# Antibody Fv variants against a Cytophagales RNA-binding protein

Target, an RNA-binding protein from Cytophagales (possibly a single domain): MKKPSKSENSRRADIVSLKDSIQSLLKAYRLQGKLNEVTVVGSWEKVMGKAVALKTQEVYVSNGKLFVRLSSAPLKHELVMAKTRVMQLINDEVGEAVIKEVVFL

Starting Fv: VH: EVQLVQSGAEVKKPGSSVKVSCKASGGIFRSYTFSWVRQAPGQGLEWMGGIAVRSGTTNYAQKFQGRVTITADESTSTAYMELSSLRSEDTAVYYCARGPRSHQFALSWGQGTLVTVSS VL: NFMLTQPHSVSESPGKTVTISCTRSSGSIEFTYVYWYQQRPGSAPTTVIYRDDERPSGVPDRFSGSIDSSSNSASLTISGLKTEDEADYYCQSNSLSTGILVFGGGTKLTVL

The site was largely helical. Antibody residues are marked HC (heavy chain) or LC (light chain) and numbered sequentially along each chain; unmarked residues belong to the target.

Initially, LC Phe31 lay against Lys55 and Leu75, and LC Leu96 against Glu78 and Leu79. LC Tyr33 covered Gly49 and hydrogen-bonded to the Lys50 backbone. HC Arg54 and HC His103 hydrogen-bonded to the backbones of Gly95 and Val47, respectively, while HC Arg101 rested on Glu93.

Each variant was built on and compared with the incumbent, the best design up to that point. All structures and outcomes were computational predictions, assessed at the interface, and none was measured.

## The light-chain face and neighbouring CDR-H3

With HC His103→Tyr and LC Phe31→Val, predicted affinity held about level, and the incumbent stayed. HC Tyr103 gave up the Val47 backbone bond for packing on Leu89, while LC Val31 shifted to Glu78 and Leu79. Among other adjustments, LC Glu30 gained a salt bridge with Lys55, so gains may have offset losses.

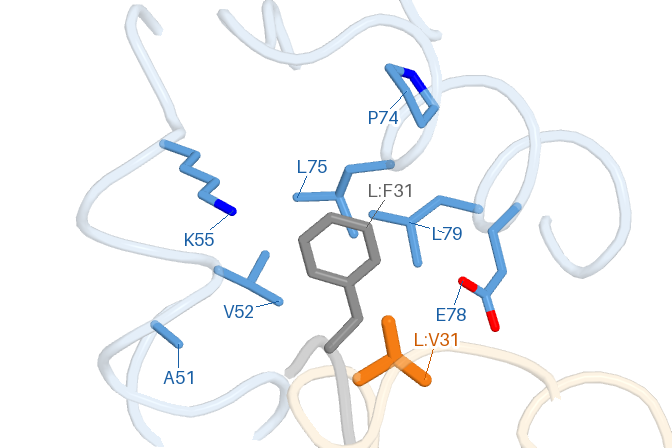
LC Phe31→Val near Lys55, Leu75, Glu78 and Leu79, with the old side chain gray, the new one orange and target residues blue. These views use one predicted model apiece and draw its polar contacts as dashes; the discussion ignores those that don't recur across predictions.

The next variant combined LC Gly27→Ile, Ser28→Thr, Tyr33→Phe and Leu96→Glu, and predicted affinity fell sharply. It could not be placed reliably on the target. Losing the LC Tyr33 hydroxyl and bringing a carboxylate near Glu78 were both plausible costs, but neither was isolated.

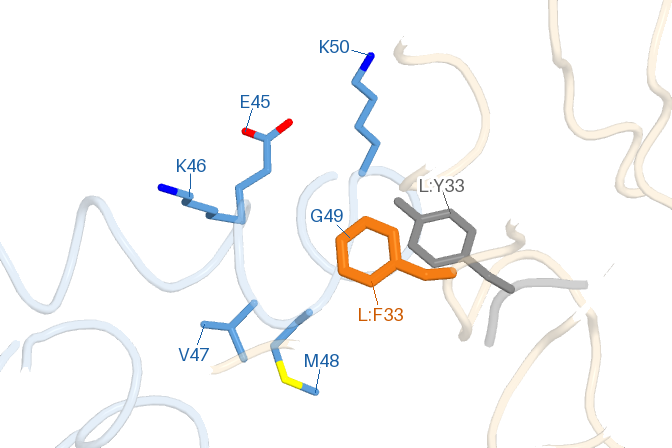
LC Tyr33→Phe beside the target stretch from Glu45 to Lys50.

LC Ser97→Arg left predicted affinity essentially unchanged and was not kept. Serine had only grazed Glu78, Met81, Ala82 and Arg85. The longer arginine settled against Met81, with no evident benefit.

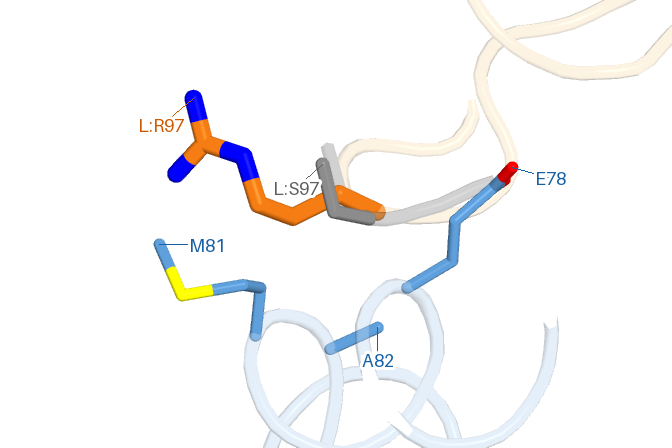
LC Ser97→Arg with Glu78, Met81 and Ala82.

After LC Gly99→Ala, predicted affinity fell. Glycine had been at the edge of contact with Arg85, and the variant gave no dependable binding geometry. A methyl group may have disturbed the loop while offering that arginine nothing in return.

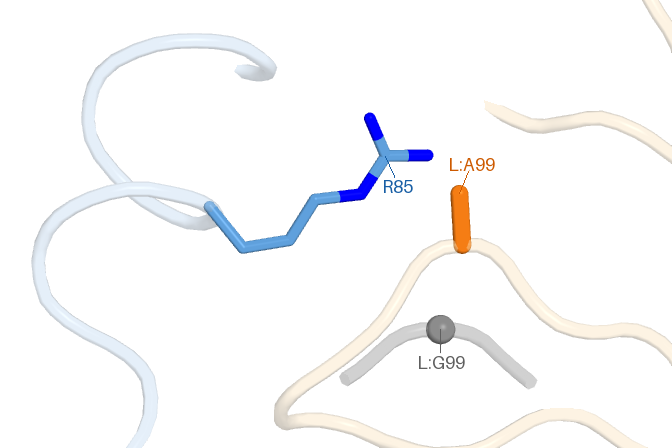
LC Gly99→Ala next to Arg85.

Pairing HC Arg101→Tyr with LC Tyr33→Trp also made predicted affinity fall. The original residues had met Glu93 and the Gly49–Lys50 segment, respectively, but the new rings' positions were uncertain. Tryptophan's bulk may have suited that close backbone approach poorly, though either replacement could have been responsible.

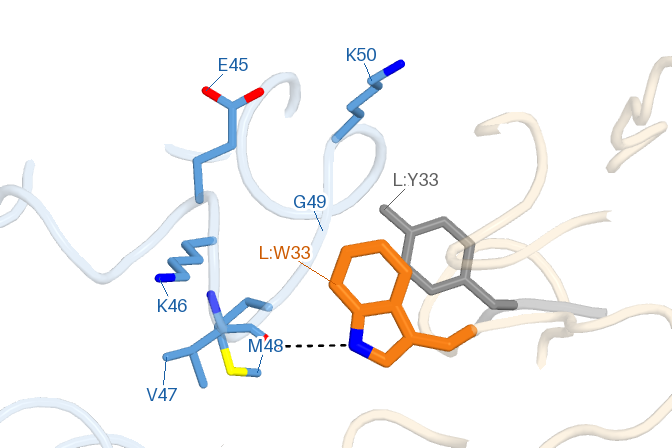
LC Tyr33→Trp alongside Lys46, Gly49 and Lys50.

LC Thr98→Trp produced a large fall in predicted affinity. Threonine had only brushed Arg85, and no trustworthy arrangement emerged for the variant. One reading was that this part of CDR-L3 lacked room for an indole ring.

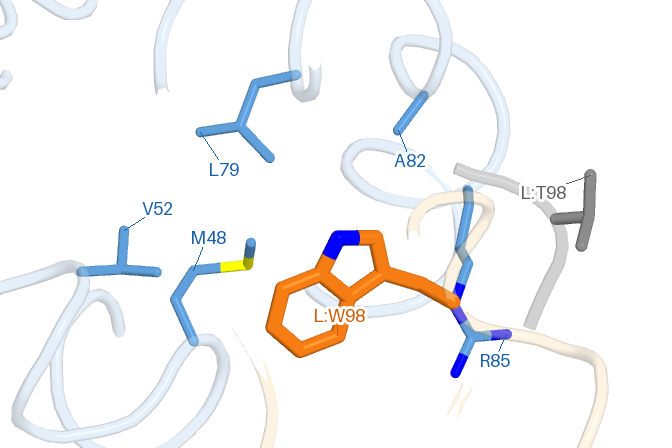
LC Thr98→Trp laid onto the earlier design's pose, with Met48, Val52, Leu79, Ala82 and Arg85.

## CDR-H2 and the light-chain loops along Leu75–Gly95

With HC Arg54→Val, predicted affinity rose, and this variant became the incumbent. Arginine's packing and backbone hydrogen bond at Gly95 gave way to valine packing on Asp92. A short, branched side chain may have fitted more snugly, with less flexibility to lose on binding.

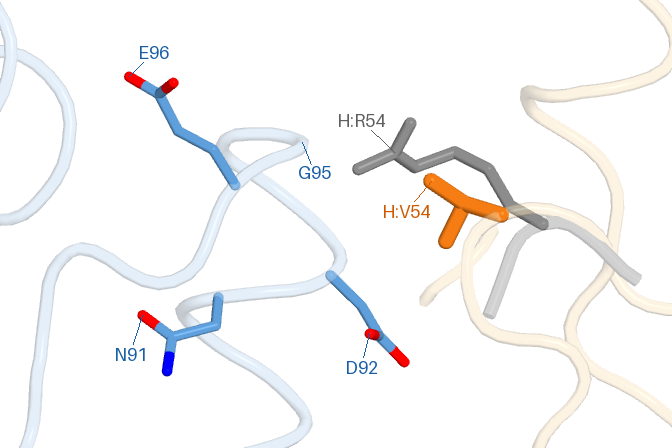
HC Arg54→Val near Asn91, Asp92, Gly95 and Glu96.

HC Ala52→Thr and Thr57→Arg came together with LC Phe31→Tyr and Ser97→Arg. Predicted affinity rose, and all four were carried forward. Previously marginal contacts filled out: HC Thr52 packed on Asp92, HC Arg57 lay along Gln88 and formed a salt bridge with Asp92, and LC Arg97 met Met81 and Ala82. LC Tyr31 retained the packing on Leu75 and Glu78 but not on Lys55. The new charge pair was a reasonable explanation, although this variant could not apportion credit.

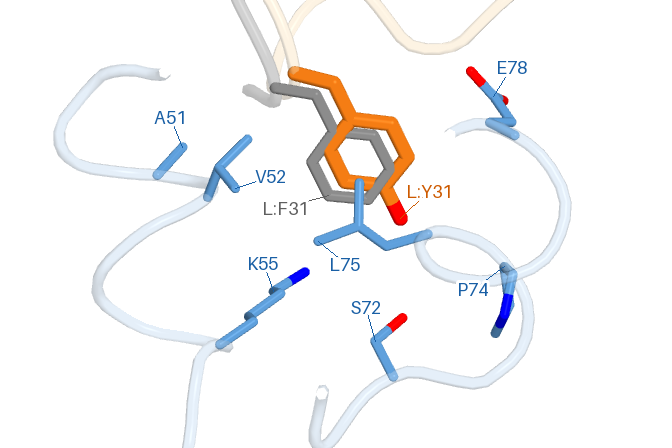
LC Phe31→Tyr among Ala51, Val52, Lys55, Leu75 and Glu78.

HC Arg57→Gly caused predicted affinity to fall. Removing the side chain eliminated both the Gln88 packing and the Asp92 salt bridge, suggesting that they had been useful. Glycine may also have loosened the loop.

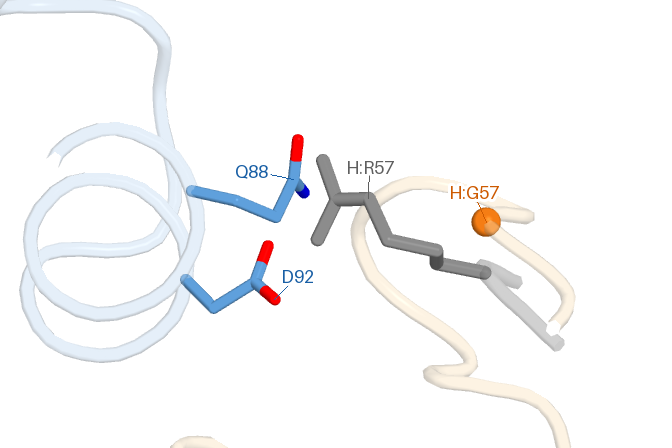
HC Arg57→Gly opposite Gln88 and Asp92.

For LC Leu96→Phe, predicted affinity fell. Leucine had rested on Leu79, whereas the ring also reached Met48, Ala82 and Val86. However, LC Tyr31 lost its contact with Glu78 and HC Ser102 its contact with Val47, so the extra bulk may have unsettled the surrounding fit.

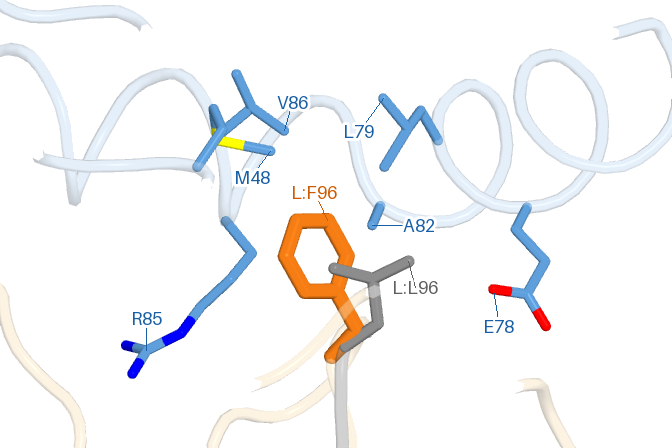
LC Leu96→Phe with Met48, Leu79, Ala82 and Val86.

HC Arg57→Lys likewise brought a fall in predicted affinity. Lysine preserved the positive charge and the Gln88 packing but made no salt bridge with Asp92. Arginine's longer reach and broad guanidinium group therefore seemed to matter beyond charge alone.

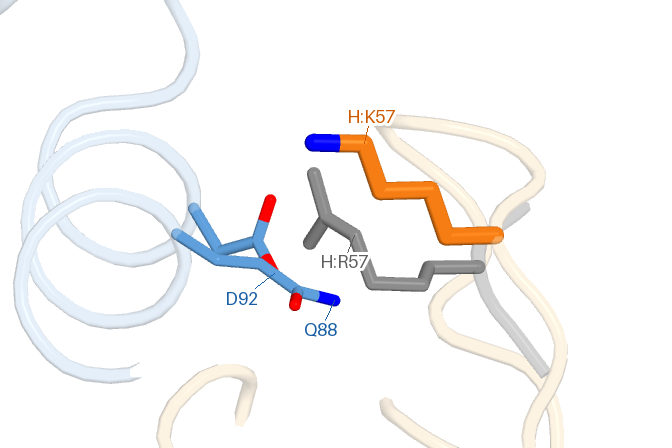
HC Arg57→Lys beside Gln88 and Asp92.

Following LC Leu101→Gly, predicted affinity rose, giving a new incumbent. Neither residue touched the target consistently, so direct contacts did not explain the result. Elsewhere, HC Val54 gained Gly95, and HC Ser102 moved from Val47 to Leu89 and Asp92. Removing bulk may have let the loops settle differently.

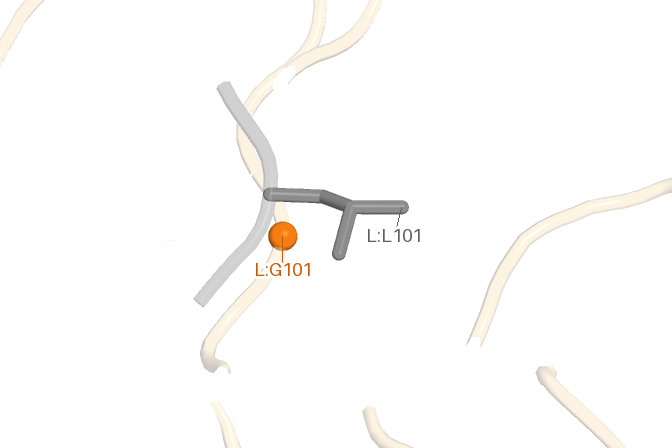
LC Leu101→Gly, with no target residue near enough to be drawn.

When HC Arg57→Thr was combined with LC Arg97→Ala, predicted affinity fell. Threonine hydrogen-bonded to Gln88 but could not replace the Asp92 salt bridge, while alanine kept Ala82 and lost Met81. This agreed with the other replacements of HC Arg57, though the light-chain change may have contributed.

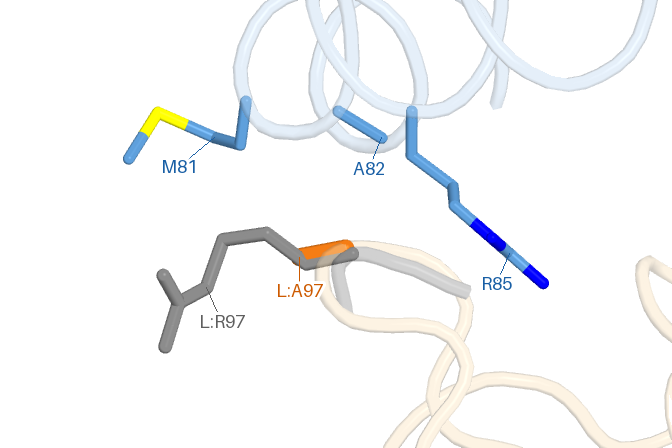
LC Arg97→Ala near Met81, Ala82 and Arg85.

## Around Val52, Arg85 and Glu93

LC Tyr31→Phe made little difference to predicted affinity, and tyrosine stayed. Both rings lay against Val52, Leu75 and Glu78, but only tyrosine hydrogen-bonded to Lys55. That bond appeared dispensable, perhaps because water could satisfy the lysine equally well.

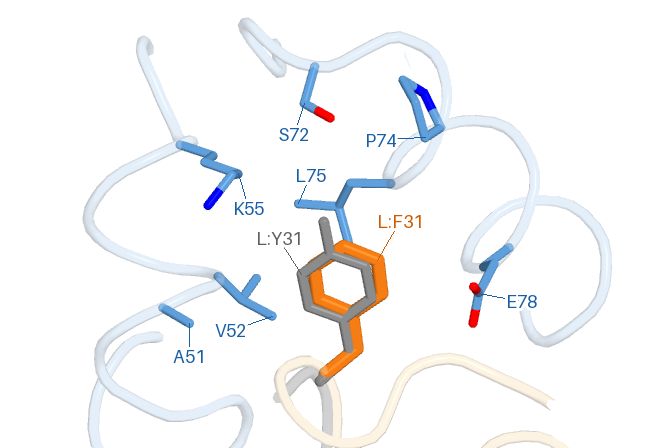
LC Tyr31→Phe with Val52, Lys55, Leu75 and Glu78.

With HC Asn59→Tyr, predicted affinity remained about the same, and the incumbent stood. Asparagine had scarcely reached Arg85, whereas tyrosine packed against it and formed a hydrogen bond. HC Arg57 now also lay near Arg85, and repulsion between them may have cancelled the gain.

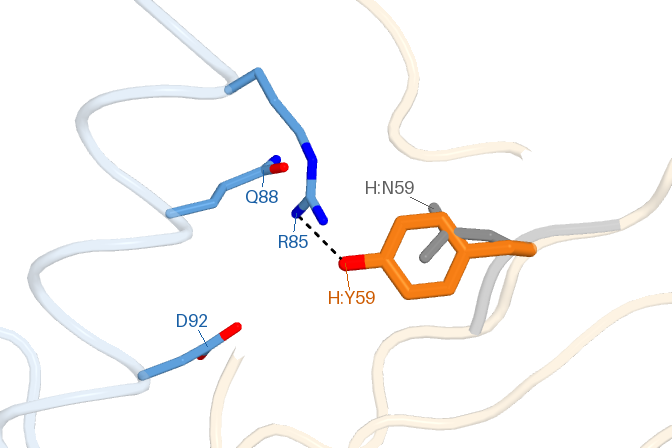
HC Asn59→Tyr near Arg85, Gln88 and Asp92.

HC Asn59→Gln also left predicted affinity steady and was not adopted. Although longer by a methylene group, the amide side chain still made only glancing contact with Arg85.

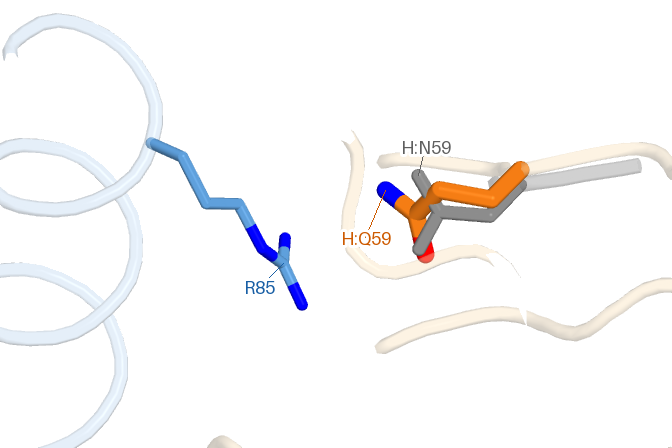
HC Asn59→Gln beside Arg85.

LC Tyr31→Trp and Gly99→Glu were introduced together; predicted affinity rose, and both entered the incumbent. Tryptophan extended the ring's packing to Ala51, although Lys55 lost its hydrogen bond to this position and its salt bridge with LC Glu30. Where glycine had hardly touched Arg85, glutamate packed against it and formed a salt bridge, and the backbones of LC Arg97 and LC Thr98 gained hydrogen bonds to it. Unlike alanine earlier, glutamate offered a complementary charge, but its share of the gain could not be separated from tryptophan's.

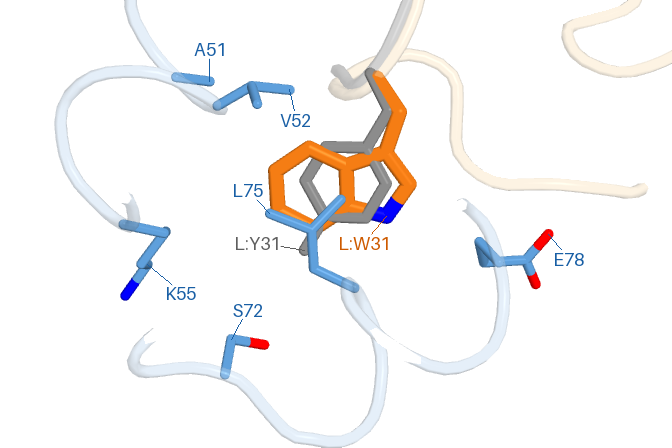
LC Tyr31→Trp among Ala51, Val52, Lys55, Leu75 and Glu78.

With HC Asn59→Tyr and Ser102→Arg, predicted affinity fell steeply. Serine had fitted against Leu89, Asp92 and Glu93, hydrogen-bonding to the last. Arginine formed a salt bridge with Glu93 but reached across to Lys46 and Val47, while HC Tyr59 only skimmed Gln88 and Asp92. Hydrogen bonds from HC Ser55 to Asp92 and LC Tyr33 to the Lys46 backbone disappeared, as did HC His103 packing on Val47. Since the tyrosine had been neutral in an earlier incumbent, crowding by arginine seemed the likelier cause, though it was not tested alone.

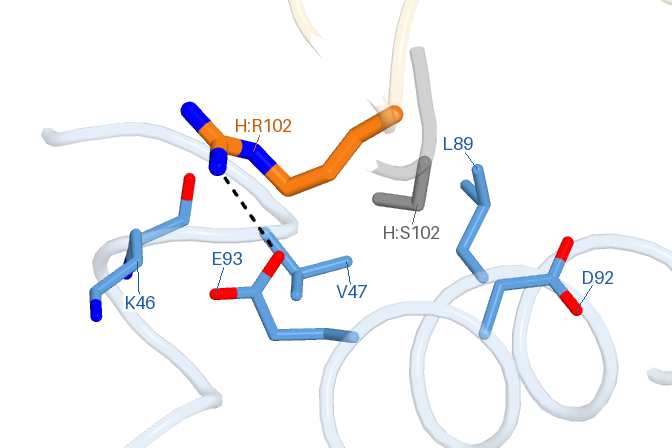
HC Ser102→Arg with Lys46, Val47, Leu89, Asp92 and Glu93.

## The whole interface

Best design overall: VH: EVQLVQSGAEVKKPGSSVKVSCKASGGIFRSYTFSWVRQAPGQGLEWMGGITVVSGRTNYAQKFQGRVTITADESTSTAYMELSSLRSEDTAVYYCARGPRSHQFALSWGQGTLVTVSS VL: NFMLTQPHSVSESPGKTVTISCTRSSGSIEWTYVYWYQQRPGSAPTTVIYRDDERPSGVPDRFSGSIDSSSNSASLTISGLKTEDEADYYCQSNSLRTEIGVFGGGTKLTVL

It carried HC Ala52→Thr, Arg54→Val and Thr57→Arg, with LC Phe31→Trp, Ser97→Arg, Gly99→Glu and Leu101→Gly. Its predicted affinity had risen far above the starting level, and its interface was modelled with confidence.

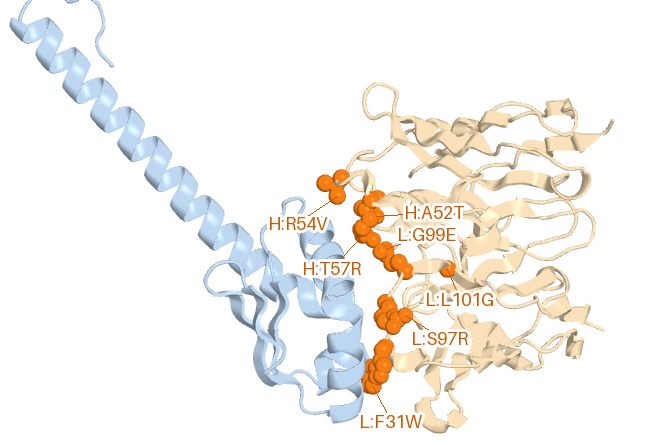
The final complex, with the target pale blue, the binder pale orange and side chains that differ from the start as orange spheres.

On the heavy chain, the predictions favored surrounding Asp92, with arginine at HC 57 for the salt bridge and compact valine at HC 54. Small polar residues at HC 52, 55 and 102 completed that cluster.

On the light chain, the favored design placed an aromatic ring at LC 31 against Ala51, Val52, Leu75 and Glu78, and an acidic side chain at LC 99 opposite Arg85, though its tryptophan and glutamate were tested only together. It kept tyrosine at LC 33 for backbone hydrogen bonding and leucine at LC 96 against Leu79. Glycine at LC 101 apparently helped indirectly.

The predictions argued against replacing HC Arg57, even with lysine, against large rings at LC 96 or LC 98, and against alanine at LC 99. Less directly, they discouraged changing LC Tyr33, or placing glutamate at LC 96 or arginine at HC 102. Added contacts alone did not ensure a rise in predicted affinity, particularly when a larger side chain came with losses elsewhere.